# A minibinder against a PEP-CTERM sorting domain-containing protein

The starting design is a 65-residue minibinder that lays its strands across a largely hydrophobic surface of a PEP-CTERM sorting domain-containing protein from a Planctomycetota bacterium.

Target sequence: MRLSMTCLLLVGVLVAGSTEAQTTGFPGFNDYTITGLGSGSTSCTALTFATPVTLNFQISTAGPGRVVYLMASDLPCFPGTFTGFTCQGTTFDLIWTPSFFFTPLPLTGPFGFTGTSLAVPPLLAPFRFSTQCAIIDPGCAGLVLFTQAYEVILI

Starting binder: MKIYFLYDEDGYLDKKIFVKKSGIVLAFDFSDPSNVKMSIYNKDKFDEEIIEKYPNREKIENLPY

Computed backbone of the complex, before any changes:
């Protein structure tokens, strides 16, 4: 296992020692589902999809007007890559590499939801990526609230 | 894996394209930074001529993935 080999540590984030603490999704707070799967799950749960498939990324937050970032990495999900100054002790669970990306999603609507979709064509080889969302919640002392992360496996 | 960073005329990142050894391409379009578009497809659909449209570009090769 290549633990954090390409991780560029974020300055100002206190990295606690390795623990088994894993972020769990709670609907109406920090819950992240993919095509209706994984609600309430513990971080780094694997979800497998046969291609072609449309992946529907949905995030349930505590209220309207939240900024939510969708994040992805081409390395395996690793619980607790970064801990520290976050809401409710939630953790960043992806490994940051040159293939890491993030994008803001539409602001959450009246019921605290946001999301986006990815249409995946029939793939000629398996593909795996890890993904997680970050919610900017000004009602929370840590400001950043992470959802549970997933290992997504496309076959 | 190869990674292409394609910059527009003003020097802003416009596209980021990953060509995996497995034959899967992962492409990001940053033309609207408030709405980054992601696409995934087989390498046989990758039009390498798109790279030539970006004289300002960077390439990383020989990544282990």
């Amino acid at each position: 296992m290549r633990l954090s080999m390409t991780c560029l540590l974020l300055v100002g984030v206190l990295v606690a020692g390795s623990t088994e603490a894993q972020t769990t999704g709670f609907p109406g707070f920090n819950d992240y589902t993919i095509t209706g799967l994984g609600s309430g799950s513990t971080s780094c749960t694997a979800l497998t999809f046969a291609t072609p498939v449309t992946l529907n990324f949905q995030i349930s937050t505590a209220g309207p007007g939240r900024v939510v970032y969708l994040m992805a990495s081409d390395l395996p999900c690793f619980p607790g890559t970064f801990t520290g100054f976050t809401c409710q002790g939630t953790t960043f669970d992806l490994i940051w590499t040159p293939s890491f990306f993030f994008t803001p999603l539409p602001l959450t609507g009246p019921f605290g939801f946001t999301g986006t979709s990815l249409a995946v064509p029939p793939l000629l080889a398996p593909f795996r990526f890890s993904t997680q969302c970050a919610i900017i919640d000004p009602g929370c002392a840590g400001l950043v609230l992470f959802t549970q992360a997933y290992e997504v496996i496309l076959i | 894996m190869k990674i292409y960073f394609l910059y527009d005329e003003d020097g802003y990142l416009d596209k980021k394209i990953f060509v995996k050894k497995s034959g899967i391409v992962l492409a990001f379009d940053f033309s609207d930074p408030s709405n980054v578009k992601m696409s995934i497809y087989n390498k046989d659909k990758f039009d390498e001529e798109i790279i030539e449209k970006y004289p300002n570009r960077e390439k990383i090769e020989n990544l282990p993935y």

The binder's second strand meets target Asp74, Pro98 and Ser99, and its third covers target Phe101 and Phe127. The fourth runs past target Leu118 to the loop around Leu123. All structures and outcomes here are computed predictions, not measurements. Each mutant is compared with the incumbent, the best design so far.

## Around target Phe127

Binder Lys20 forms a salt bridge with target Asp74 and rests on Phe127. What does Lys20Tyr do? It brings a predicted gain and becomes the incumbent. Tyr20 lies against both target residues, though binder Val36 loses its backbone hydrogen bond to target Thr103. Aromatic packing may be worth more here than the charge pair.

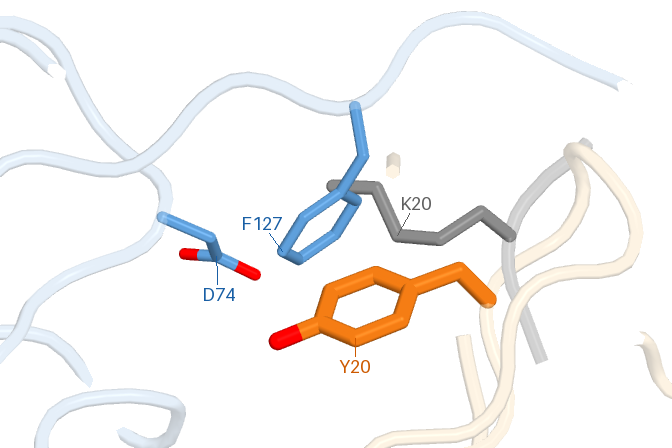
Lys20Tyr beside target Asp74 and Phe127, with the old side chain gray, the new one orange and target residues blue. Each close-up shows one of several predicted models, with close polar atoms joined by dashes; the description keeps to bonds found in a majority of the models.

Binder Ile24 nestles against target Leu123, Ala125 and Phe127, while Ser39 grazes Leu118. How does Ile24Arg/Ser39Asn fare? It ranks far lower, with no reliable bound arrangement. A charge among nonpolar groups is a plausible cause, but the changes are not separated.

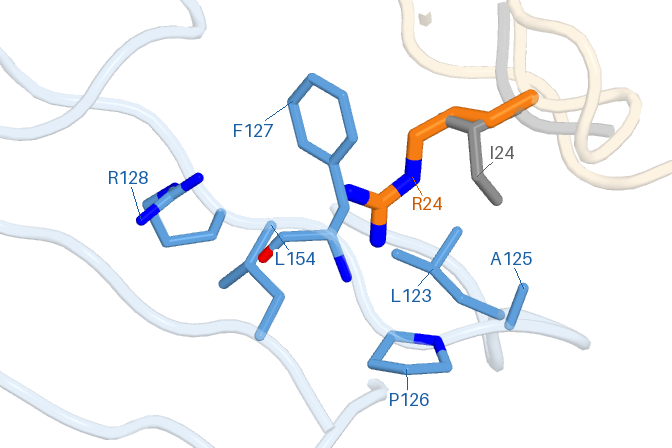
Ile24Arg, overlaid on the earlier pose, near target Leu123, Ala125 and Phe127.

Binder Phe28 touches target Phe101, Ile40 spans Leu118, Val120, Leu123 and Phe127, and Tyr65 meets Asp74 and Leu75. What follows from Phe28Arg/Ile40Thr/Tyr65Thr? The predicted loss is large, and the binder finds no dependable placement. Together the changes probably remove too much hydrophobic surface.

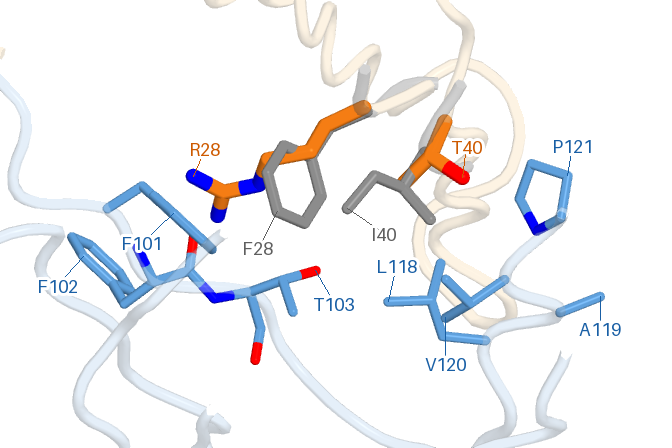
Ile40Thr and Phe28Arg, overlaid on the earlier pose, near target Phe101, Leu118 and Val120.

What about Ile24Lys/Met38Phe, which alters the contact with target Leu123, Ala125 and Phe127 along with a methionine touching target Phe57 and Leu70? Predicted affinity decreases sharply, and the pose is uncertain. Either the new charge or the bulkier ring could be responsible.

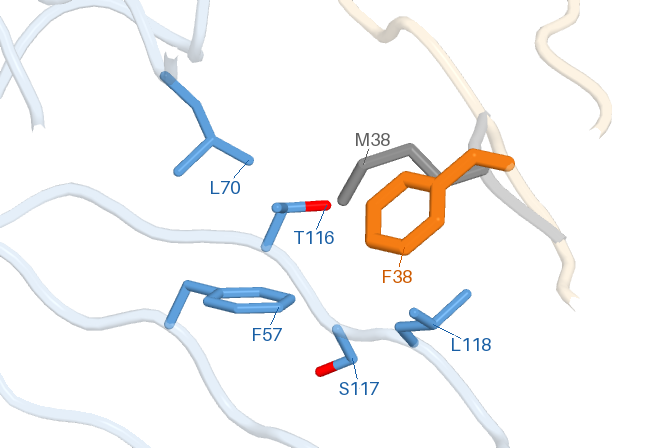
Met38Phe, overlaid on the earlier pose, near target Phe57, Leu70 and Leu118.

And Ile24Arg/Tyr65Val, which replaces that same isoleucine and the terminal tyrosine beside target Asp74 and Leu75? This mutant also ranks far lower, without a trustworthy pose. A positive charge at binder position 24 is the recurring feature, making it the likeliest cause.

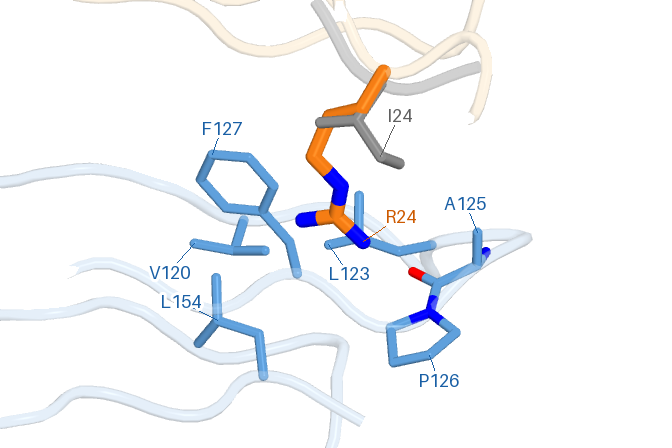
Ile24Arg, overlaid on the earlier pose, among target Val120, Leu123, Ala125 and Phe127.

## Across the sheet, from target Phe57 to Pro98

What does Met38Phe do alone, where the methionine meets target Phe57 and Leu70? The ranking is essentially unchanged, so the incumbent stays. The ring touches Leu70, Phe101 and Leu118, and binder Val36 regains its hydrogen bond. Since phenylalanine is tolerated, Lys24 probably caused the loss in Ile24Lys/Met38Phe.

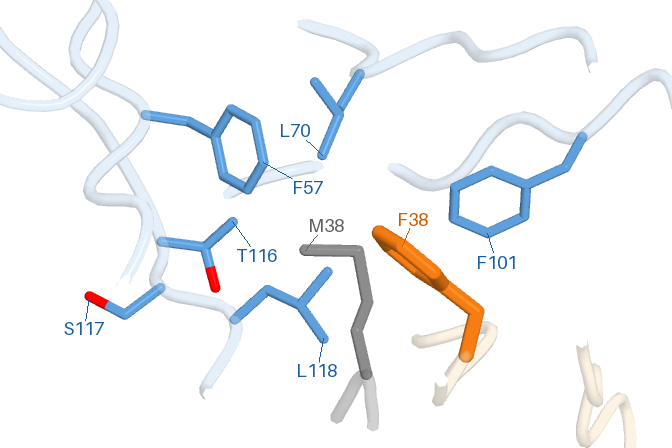
Met38Phe among target Phe57, Leu70, Phe101 and Leu118.

Binder Tyr20 lies against target Asp74 and Phe127. How does Tyr20Leu compare? It is predicted to impair binding. Leucine keeps Phe127 but no longer reaches Asp74, suggesting that hydrophobicity alone is not enough here.

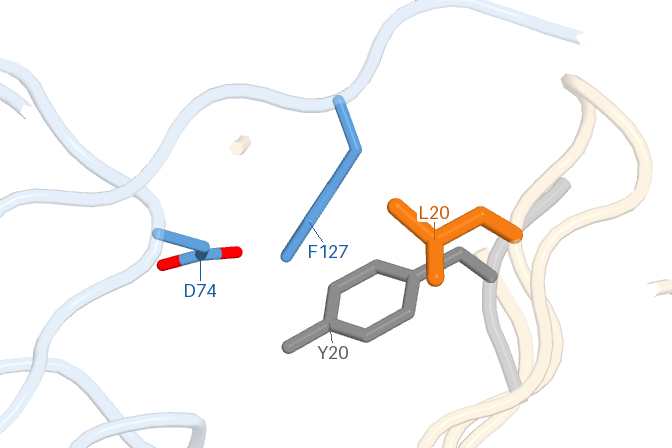
Tyr20Leu beside target Asp74 and Phe127.

Binder Ile3 only brushes target Pro98 and Ser99, and Phe28 rests on Phe101. What comes of Ile3Leu/Phe28Ile? The predicted gain is large, and both changes carry forward. Leu3 meets Pro98, while Ile28 keeps Phe101, now joined there by binder Phe30 and Val36. The Val36 hydrogen bond returns, although Met38 leaves target Phe57 and Ile40 leaves Leu118 and Val120. A smaller residue 28 may let its neighbors close around Phe101, but neither change is tested alone.

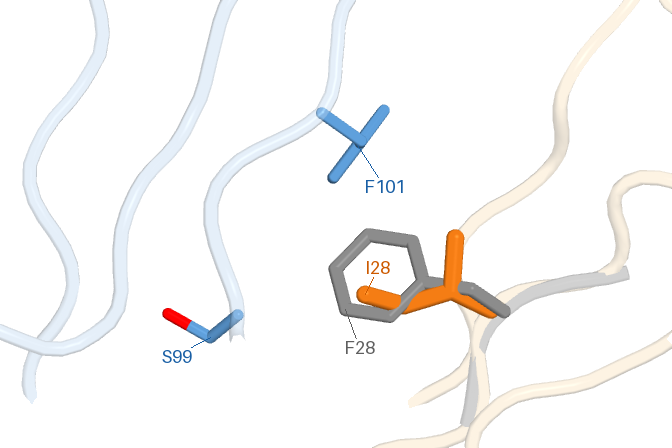
Phe28Ile near target Ser99 and Phe101, with the old binder overlaid on the new pose.

Binder Met38 now touches target Phe101 and Phe129. What does Met38Phe do in this setting? The mutant ranks about level and is set aside. The ring keeps Phe101 and trades Phe129 for Phe57 and Leu118, apparently an even exchange.

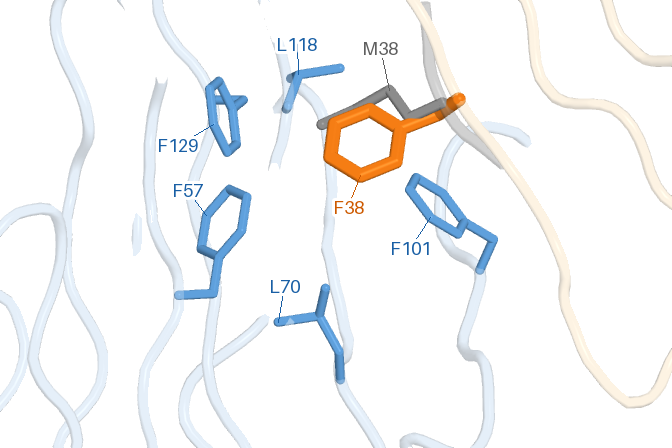
Met38Phe among target Phe57, Phe101, Leu118 and Phe129.

Binder Leu3 touches target Pro98, Met38 touches Phe101 and Phe129, and Tyr65 touches Leu75. Where does Leu3Ile/Met38Phe/Tyr65Asp land? Predicted affinity increases, making this the incumbent. Phe38 meets Phe57, Phe101 and Leu118, while Ile3 and Asp65 make no lasting target contact and binder Val36 leaves Phe101. The contacts do not explain the gain, and Met38Phe alone was neutral.

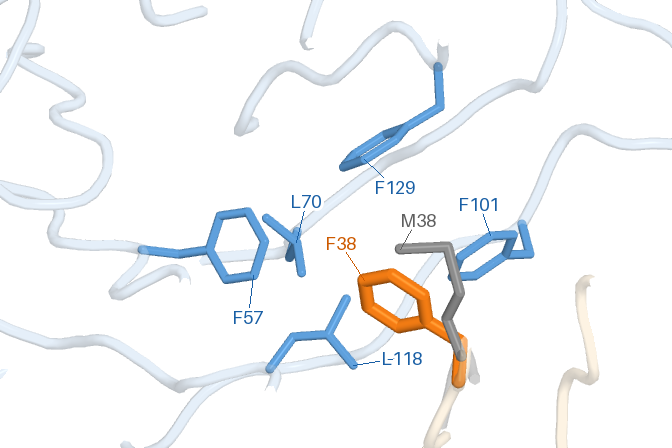
Met38Phe, within the triple mutant, near target Phe57, Phe101 and Leu118.

## The second strand, by target Asp74 and Ser99

Binder Tyr20 now hydrogen-bonds to target Asp74 while packing against it and Phe127. What is the effect of Tyr20Trp? The result is a large predicted loss. Tryptophan keeps those interactions, and binder Met1, Ile3 and Phe18 pick up contacts elsewhere. However, Phe18 leaves target Pro98, Leu26 leaves Phe127 and Phe30 leaves Phe101, so the larger ring may shift the whole sheet.

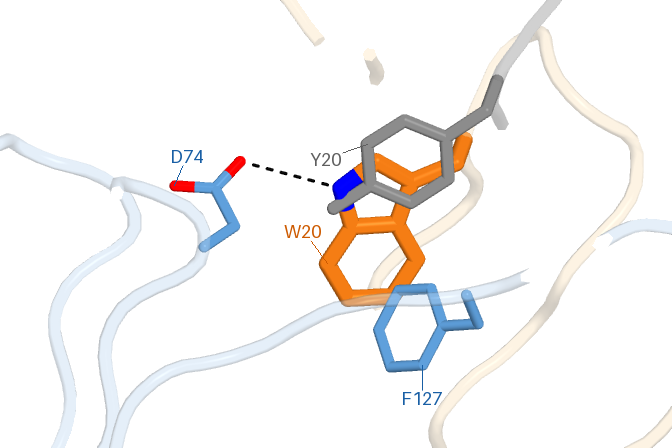
Tyr20Trp beside target Asp74 and Phe127.

Binder Phe18 covers target Pro98 and Ser99. What happens with Phe18Asp? It ranks far lower. Aspartate scarcely reaches Ser99, and binder Leu26, Phe30 and Ile40 all lose contacts with target phenylalanines, though Ile3 and Phe38 gain contacts. A short, charged side chain likely cannot replace a ring lying over proline.

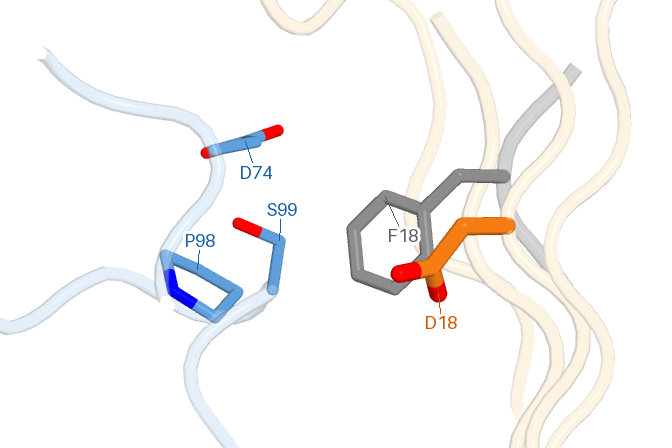
Phe18Asp near target Asp74, Pro98 and Ser99.

How about Tyr20Phe/Ile28Phe, at the tyrosine bonded to target Asp74 and the isoleucine on target Phe101? Predicted affinity decreases steeply. Both rings keep their packing partners, but the hydrogen bond is gone, and binder Phe18, Leu26 and Phe30 lose the same contacts as with Trp20. The missing hydroxyl, the bulk at 28 or both could be responsible.

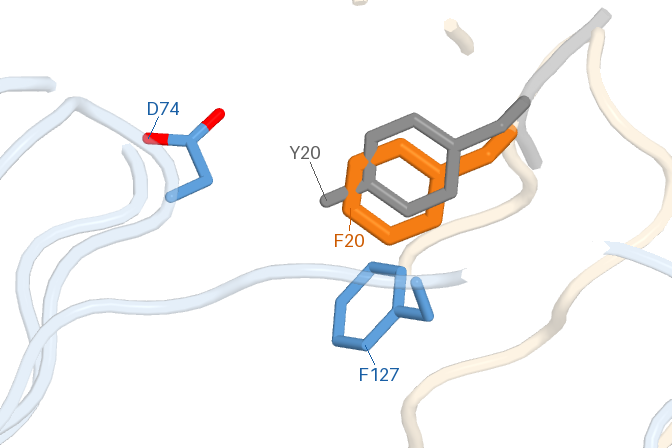
Tyr20Phe beside target Asp74 and Phe127.

## The target's Leu123 loop and neighboring strands

Binder Asn42 hydrogen-bonds to the backbone of target Pro122 and Leu124 and packs against Leu123 and Leu124. What does lengthening it with Asn42Gln do? It is predicted to impair binding. Glutamine keeps only its interactions with Leu124, so the extra methylene probably carries the amide out of register with the loop.

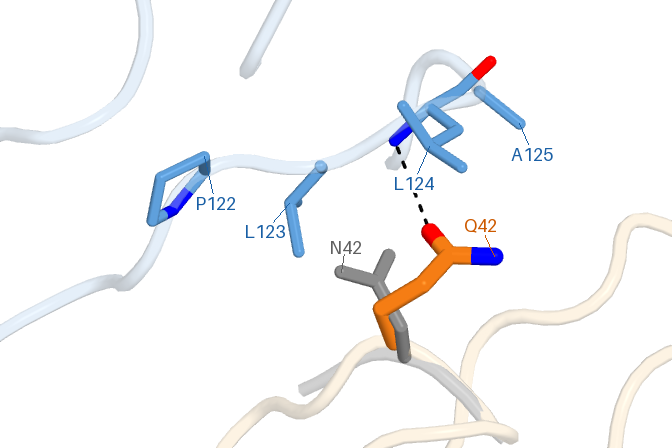
Asn42Gln beside target Pro122, Leu123 and Leu124.

What of Ile24Tyr, an uncharged change at the site bounded by target Leu123, Ala125 and Phe127? The predicted loss is large, and no convincing pose emerges. Taken with the arginine and lysine mutants, this suggests a snug, nonpolar site that suits neither long nor bulky side chains.

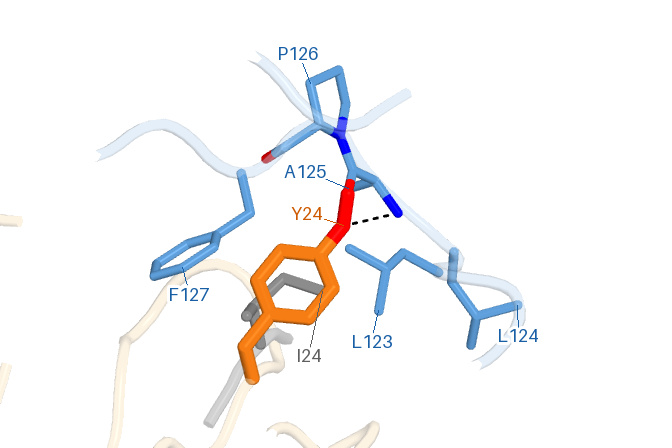
Ile24Tyr, overlaid on the earlier pose, near target Leu123, Ala125 and Phe127.

Binder Tyr20 bonds to target Asp74, Ser34 skims Thr103 and Pro104, and Phe38 meets Phe57, Phe101 and Leu118. How does Tyr20Phe/Ser34Asp/Phe38Ile rank? It comes out far lower. Phe20 lacks the hydrogen bond, Asp34 makes no stable contact and Ile38 misses Phe57, while binder Phe18, Leu26 and Phe30 again lose contacts. Both mutants containing Phe20 do poorly, which points toward the hydroxyl without isolating it.

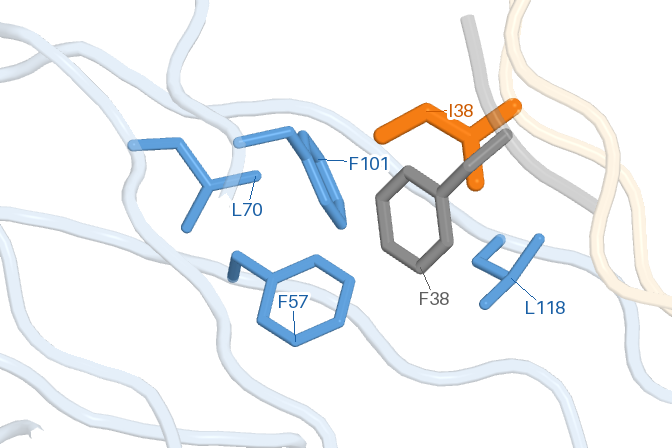
Phe38Ile among target Phe57, Leu70, Phe101 and Leu118.

Binder Ile40 sits against target Leu123, Phe127 and Phe129, and Tyr20 against Asp74 and Phe127. What does Tyr20Arg/Ile40Phe yield? Predicted affinity decreases greatly, leaving no reliable pose. Arginine could in principle pair with Asp74, but losing tyrosine's ring, crowding position 40 or both may outweigh that.

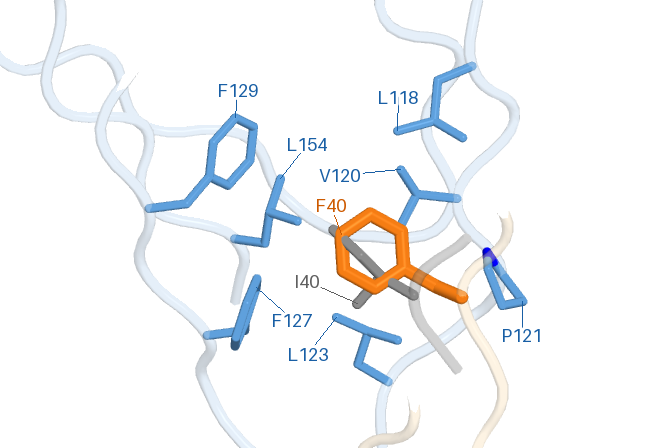
Ile40Phe, overlaid on the earlier pose, among target Leu123, Phe127 and Phe129.

## What this target wants

The best design is the incumbent produced by Leu3Ile/Met38Phe/Tyr65Asp. It differs from the start by Lys20Tyr/Phe28Ile/Met38Phe/Tyr65Asp and ranks far higher, with a confidently predicted interface.

Final binder: MKIYFLYDEDGYLDKKIFVYKSGIVLAIDFSDPSNVKFSIYNKDKFDEEIIEKYPNREKIENLPD

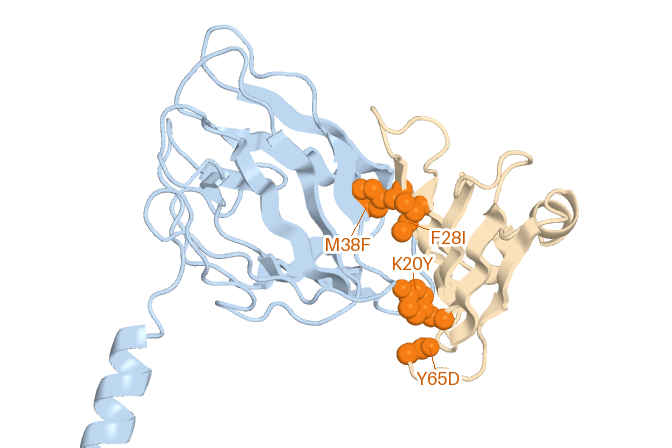
The final complex, with the target pale blue, the binder pale orange and side chains that differ from the start as orange spheres.

The predictions favor a closely fitted hydrophobic face over target Phe101 and Phe127. Binder Ile24, Leu26 and Ile40 supply aliphatic packing around Phe127, while Ile28, Phe30 and Phe38 surround Phe101. Methionine does about as well as phenylalanine at 38, and the preference for isoleucine at 28 rests on combined changes.

At the edges, they favor an aromatic ring at binder position 18 over target Pro98, tyrosine at 20 to reach both Asp74 and Phe127, and asparagine at 42 to match the loop backbone. Binder Lys16 and Val36 add hydrogen bonds to the backbone of target Pro98 and to Thr103, respectively, though neither was varied.

They argue against charge or bulk at binder position 24, aspartate at 18, leucine or tryptophan at 20 and a longer amide at 42. Removing the hydroxyl at 20, putting arginine at 28, and making 40 polar or larger also look risky, although these were tried only alongside other changes.